Student: The target is a DinB-like domain-containing protein from an Acidobacteriota bacterium.

Target sequence: MESTMNRRELETLFLTLESTPALLARAASEVPEDSVRQRGTAGGFSLVEHVWHLADLEREAYGVRIRRLLTEDEPVLSNFEGDRVARERMYLRRDLAEGLLAFTTARTRNLQRLREVSAEDWKRAGRQEGIGRIELSDVPRMMTEHDRAHGVEIAELVAELRDRIVPPPSRPPRVSAFA

Starting minibinder: MTPEEEIRELIRKGEKRNVLTYAEIRALIRLVPYIDKELKEKVERLAKVAANYGRPGASELLKKLEEIK

The predicted pose of the binder on its target:
Amino acid sequence: MESTMNRRELETLFLTLESTPALLARAASEVPEDSVRQRGTAGGFSLVEHVWHLADLEREAYGVRIRRLLTEDEPVLSNFEGDRVARERMYLRRDLAEGLLAFTTARTRNLQRLREVSAEDWKRAGRQEGIGRIELSDVPRMMTEHDRAHGVEIAELVAELRDRIVPPPSRPPRVSAFA
Amino acid sequence: MTPEEEIRELIRKGEKRNVLTYAEIRALIRLVPYIDKELKEKVERLAKVAANYGRPGASELLKKLEEIK
Repeated sequence: MESTMNRRELETLFLTLESTPALLARAASEVPEDSVRQRGTAGGFSLVEHVWHLADLEREAYGVRIRRLLTEDEPVLSNFEGDRVARERMYLRRDLAEGLLAFTTARTRNLQRLREVSAEDWKRAGRQEGIGRIELSDVPRMMTEHDRAHGVEIAELVAELRDRIVPPPSRPPRVSAFA
Repeated sequence: MTPEEEIRELIRKGEKRNVLTYAEIRALIRLVPYIDKELKEKVERLAKVAANYGRPGASELLKKLEEIK
């Protein structure tokens, strides 16, 4: 019998994970369209890169990991090579709205699958490259942690890009009493 | 703040969040020359988690950590 605390914690994670698509859409609405490819002074991902990274990782990492943990005994799960994938797929050239839809679709599919997981199947385990043994029950927490890291960076990026929209104050004219 | 103090603060932040940000990864890459054997083990664990999440720069950090004896 699963404890009531575990069910409450899991539902909290699901609610948090369900909110990420709306948070990304809000971030996209808060910057001019011509700024979505601009990287901040920290030098990380632009908004379009964040969104496509999240979309592809959701489908190809979390989606694959959930399916394999449910269908295989003790699978060996590889990492998602985010830097290489971002360069090879040229995220900077991709459409932001298409990425938002891809992420929302993949997240919705993953959450639908996770909400149907039986009590017994939450204990199914495998080995994650670089981490070691994980159980399916670890995956929603890992997804939440990953979302939060991108969320911090996106919020900082959006704030910086919105500052660029406001024109700088004009310099006061120099006035000479003679000349 | 000394390089070692900065590294330990980055480790603390990464351990609390369980995921390094890009800025934290870039800072650790810059600080690699100051990472001793004890700190290497802690940073490497965080870098492996970041690589699992596909974080930009995580693979580069892991590569540079391997160059420490």

Every structure and binding outcome here is predicted from a modelled interface, not measured.

Does N52S in the binder weaken or strengthen binding?

Tutor: It is predicted to strengthen it. Asn52, in the binder's third helix, hydrogen-bonds to target Asn79, rests against target Gln128 and Ile131, and has a backbone hydrogen bond to target Arg65. Serine gives up the Asn79 bond and keeps the rest, so the contacts don't explain the gain. This mutant becomes the current lead.

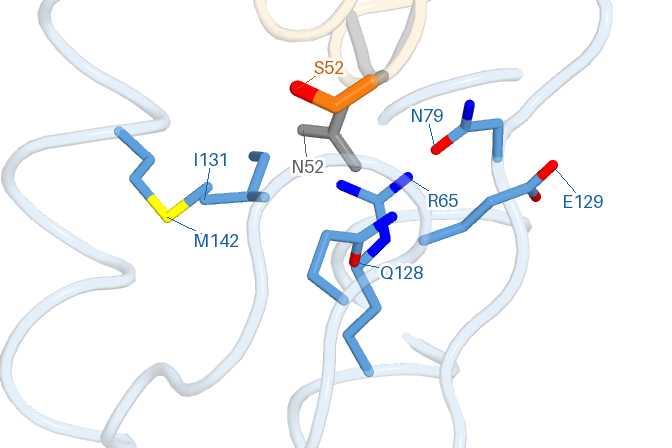
N52S near target Arg65, Asn79, Gln128 and Ile131, with the old side chain gray, the new one orange and target residues blue. Throughout, dashed lines are the polar contacts of just the one model drawn; the text follows the consensus of the predictions, so the two can differ.

Student: Might the S52Q mutant be expected to bind more poorly?

Tutor: No; binding should be similar. Glutamine keeps serine's contacts, adds a side-chain hydrogen bond to target Arg65 and reaches target Met142, to no evident benefit. Since this longer residue does as well, small size alone is unlikely to explain serine's advantage over asparagine. Ser52 stays.

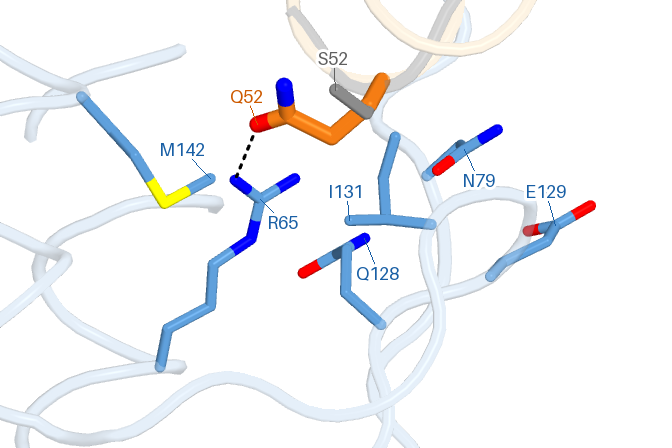
S52Q with target Arg65, Gln128, Ile131 and Met142.

Student: I need a binder at least as good as the current lead. Does T21I clear that bar?

Tutor: Yes, and it is predicted to surpass it. Thr21, in a binder loop, lies against target Glu153; isoleucine keeps that contact and also meets target Ala149. Both are branched near the backbone, but isoleucine offers more hydrocarbon, which probably covers this stretch of target helix better. T21I is carried forward.

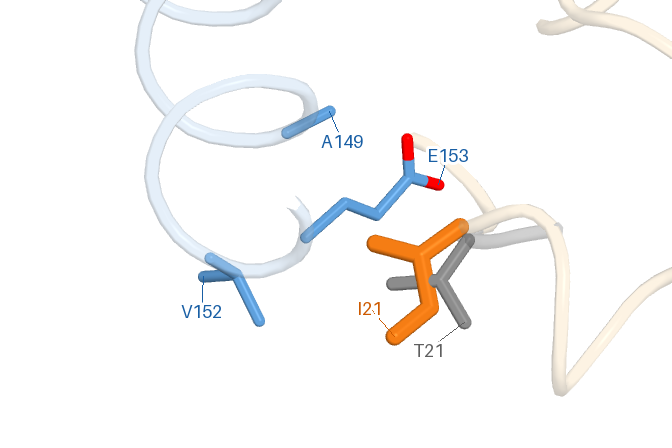
T21I with target Ala149, Val152 and Glu153.

Student: With K48R, is binding tightened or loosened?

Tutor: Seemingly neither, in the model. Lys48, in the binder's third helix, leans on target Gly130, and arginine does likewise. The positive charge is preserved and the new guanidinium group finds no hydrogen-bond partner, so the current lead keeps lysine.

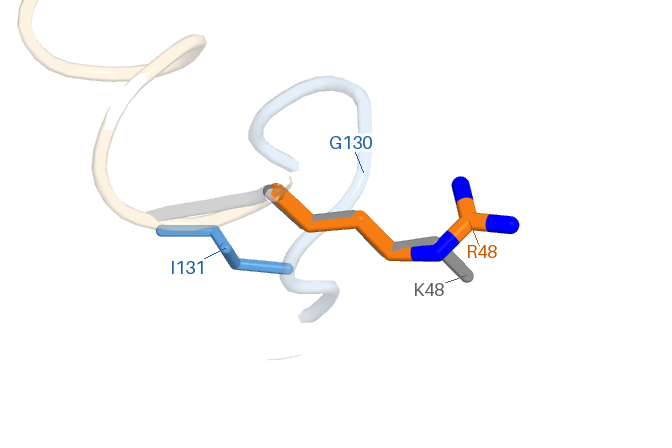
K48R beside target Gly130 and Ile131.

Student: Give me a call on S59E: keep, cut, or indifferent?

Tutor: Indifferent; predicted binding is flat. Ser59, in the binder's fourth helix, only grazes target Glu81, and glutamate only grazes target Asn79. The position seems too peripheral for the added charge to count. Serine remains.

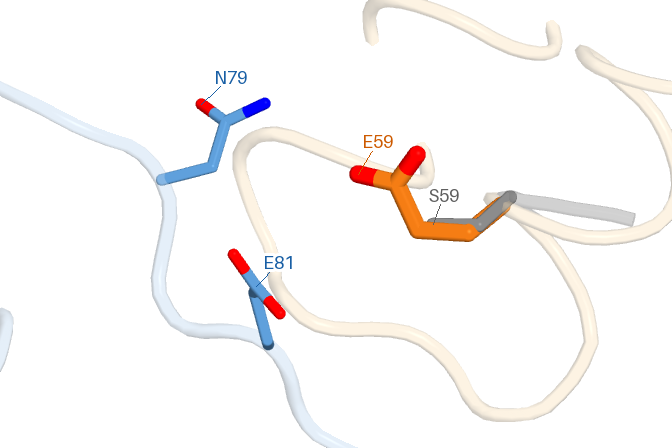
S59E near target Asn79 and Glu81.

Student: Is N18Q a neutral change as far as binding goes?

Tutor: Yes, it is computed to be neutral. The binder's loop residue Asn18 sits against target Glu145 and hydrogen-bonds to it. Glutamine, a methylene longer, stays in contact but loses the bond, suggesting that this bond contributes little overall. Asn18 is retained.

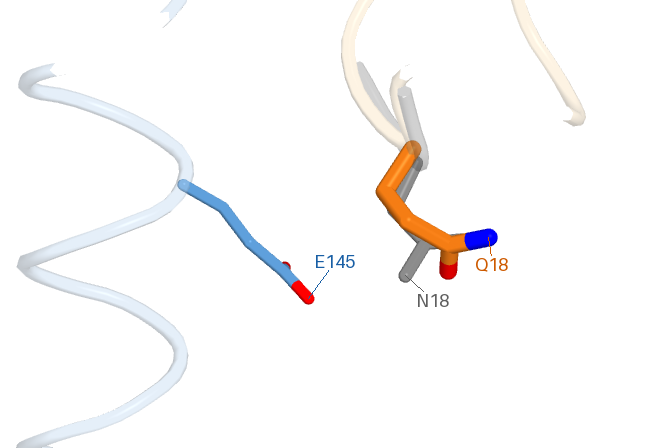
N18Q beside target Glu145.

Student: Does R17V weaken or strengthen binding?

Tutor: Neither; the prediction holds steady. Arg17, in the binder's first helix, skims target Glu145, Arg148 and Ala149. Valine settles against Arg148 and removes a positive charge near it. Elsewhere, binder Tyr53 gains packing with target Glu145, while binder Val19 loses its contact with target Ala149. These shifts may cancel, and the substitution is not adopted.

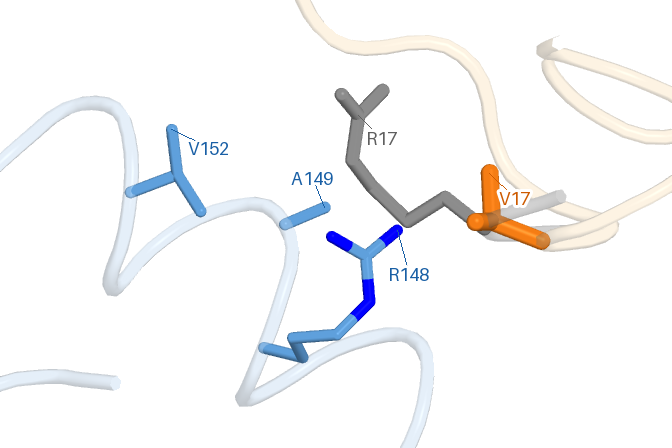
R17V with target Arg148, Ala149 and Val152.

Student: Might the Y53G mutant be expected to bind more poorly?

Tutor: No; it is expected to bind better. Tyr53, in the binder's third helix, lies against target Met142 and His146 and hydrogen-bonds to target Glu145. Glycine loses all that, preserving only the backbone hydrogen bond to His146.

However, other contacts appear: binder Arg17 with target Arg148, binder Ile21 with target Val152, and binder Arg55 with target His146. Perhaps the bulky ring was holding the surfaces apart, or glycine lets the end of the helix adjust. Y53G joins the current lead.

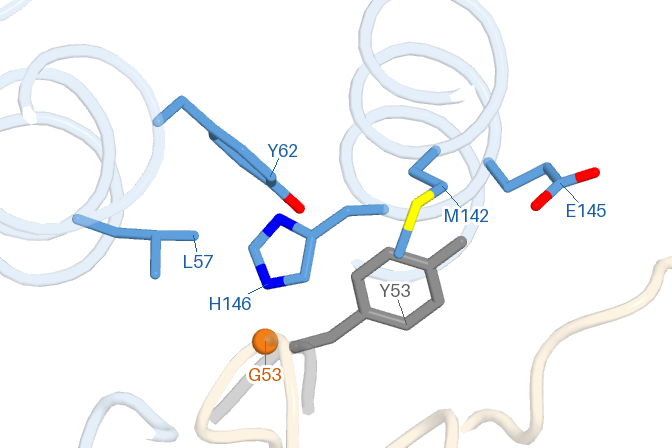
Y53G among target Leu57, Tyr62, Met142, Glu145 and His146.

Student: Does R55D clear the bar of binding at least as well as the current lead?

Tutor: Yes, it is predicted to match it, despite the reversed charge. The binder's loop residue Arg55 runs along target His146, Ala149 and His150, hydrogen-bonds to His150 and forms a salt bridge with target Glu153. Aspartate instead hydrogen-bonds to target His53, His146 and His150, while binder Arg17 loses its packing against target Arg148. Histidines can donate hydrogen bonds to a carboxylate, so the new network plausibly compensates for the old. Arg55 stays.

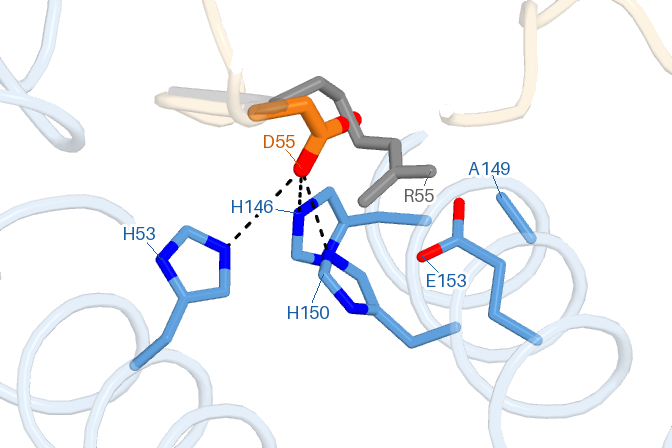
R55D with target His53, His146, His150 and Glu153.

Student: With K48L, is binding tightened or loosened?

Tutor: Neither, by the look of the prediction. Leucine rests on target Gly130 just as binder Lys48 does. With lysine, arginine and leucine all faring alike, this contact seems not to depend on charge. The current lead is unchanged.

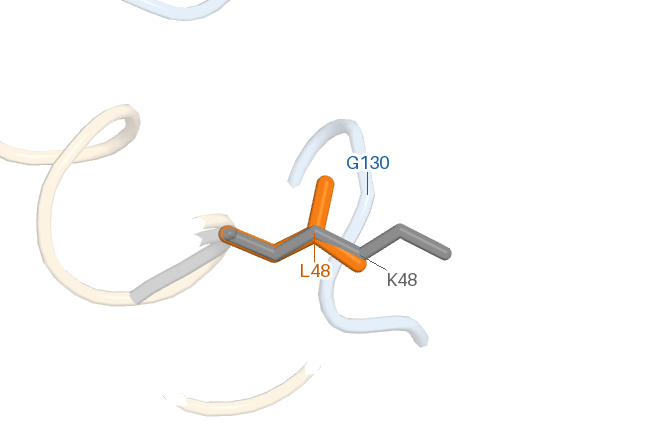
K48L beside target Gly130.

Student: What's your call on Y22G: keep, cut, or indifferent?

Tutor: Indifferent; computed binding is level. Tyr22, in the binder's second helix, covers target Gly43, Gly44 and Glu153 and hydrogen-bonds to the Gly43 backbone. Glycine retains only the position's backbone hydrogen bond to Glu153. Binder Ile21 also loses contact with Glu153, and binder Arg55 with target Ala149.

Meanwhile, binder Arg26 comes against target Gly43 and hydrogen-bonds to the backbone of target Ala42. It may be standing in for the ring along that loop. The current lead keeps Tyr22.

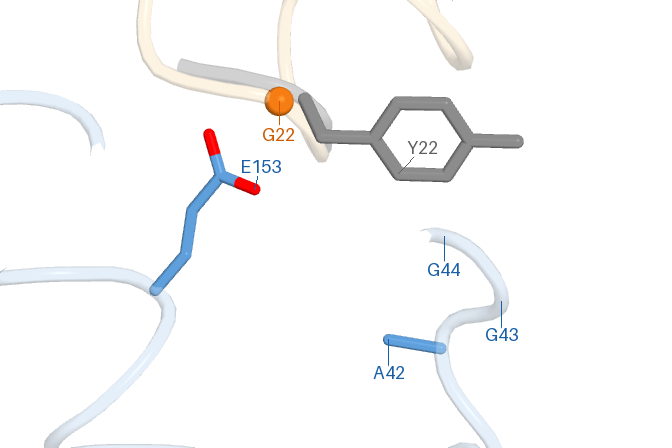
Y22G with target Ala42, Gly43, Gly44 and Glu153.

Student: Is V49T neutral for binding?

Tutor: Yes, according to the prediction. Val49, in the binder's third helix, just brushes target Ile131, as does the similarly shaped threonine. Swapping a methyl for a hydroxyl probably matters little at so light a contact. Valine stays.

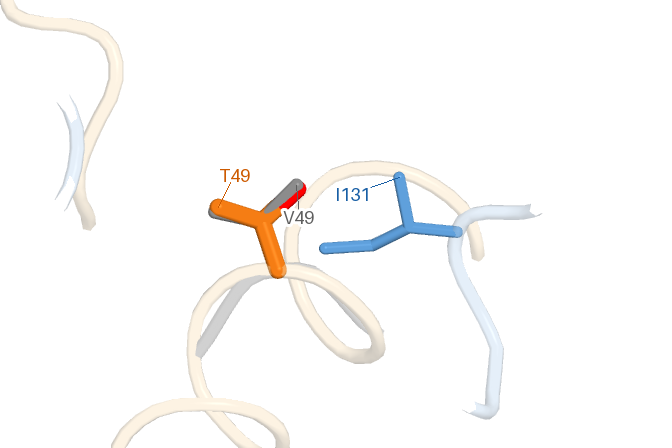
V49T near target Ile131.

Student: Does L20A weaken or strengthen binding?

Tutor: Neither; modelled binding is steady. Leucine and alanine at this binder loop position both scarcely reach target Ala149. Neighbouring binder Ile21 loses its contact with target Val152, apparently at little cost. Leu20 is retained.

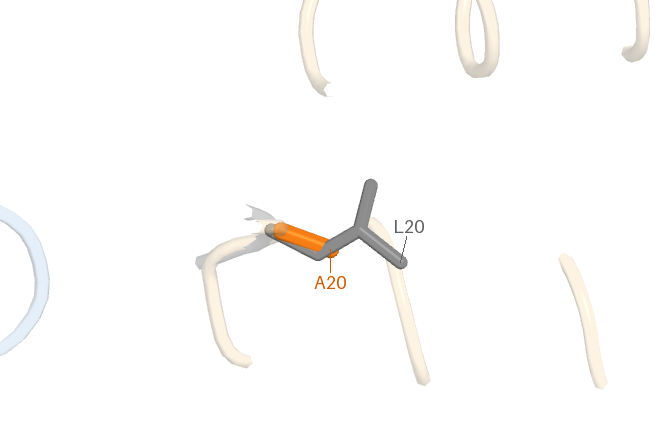
L20A, with no target residue close enough to be drawn.

Student: Might A58S be expected to bind more poorly?

Tutor: No; similar binding is expected. Ala58, in the binder's fourth helix, has only a glancing contact with target Asp83. Serine's hydroxyl could in principle bond to that carboxylate, but no such bond appears. Alanine remains.

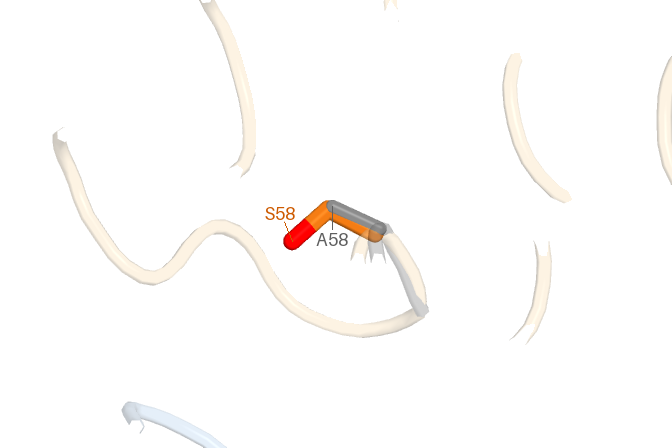
A58S, with no target residue near enough to be shown.

Student: I still need binding at least as good as the current lead's. Does G54R clear that bar?

Tutor: No, it is predicted to fall far short. Gly54, in a binder loop, sits at the edge of contact with target His53, Phe80, Gly82 and Asp83. With arginine, the binder cannot be placed reliably on the target, so there are no new contacts to trust. A long, charged side chain may not fit there, or the loop may need a backbone shape that glycine adopts easily. Gly54 stays.

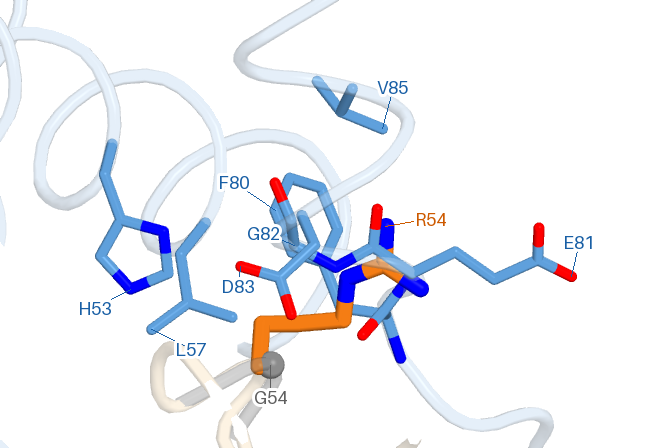
G54R laid onto the earlier design's pose, with target His53, Phe80, Gly82 and Asp83.

Student: Which design comes out best overall?

Tutor: The one carrying N52S, T21I and Y53G. It is predicted to bind far better than the start, with a confidently modelled interface.

Final sequence: MTPEEEIRELIRKGEKRNVLIYAEIRALIRLVPYIDKELKEKVERLAKVAASGGRPGASELLKKLEEIK

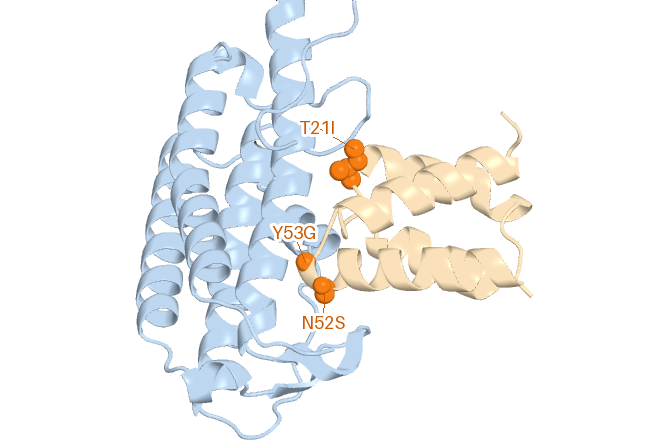
The final complex, with the target pale blue, the binder pale orange and side chains that differ from the start as orange spheres.

Student: So what does this target want from a binder?

Tutor: The predictions favor a close fit along the target's helical stretch from Glu145 to Glu153, made by binder Arg17, Asn18, Val19, Ile21, Tyr22, Gly53 and Arg55. Around it, binder Ser52 and Gly57 make backbone hydrogen bonds to target Arg65 and Asp83, respectively, and binder Pro56 rests on target Phe45, though positions 19, 56 and 57 go untested.

On the binder, they favor hydrophobic isoleucine over threonine at 21, serine or glutamine over asparagine at 52, and glycine over tyrosine at 53. Position 55 can engage the target's histidines with either arginine or aspartate, and position 48 accepts a basic side chain or leucine. The substitutions tried at 17, 18, 20, 22, 49, 58 and 59 make little difference individually.

The predictions argue against arginine at 54, and by inference against other bulky residues there. They also caution against judging a side chain by its own contacts alone, since giving some up may let the rest of the binder fit better.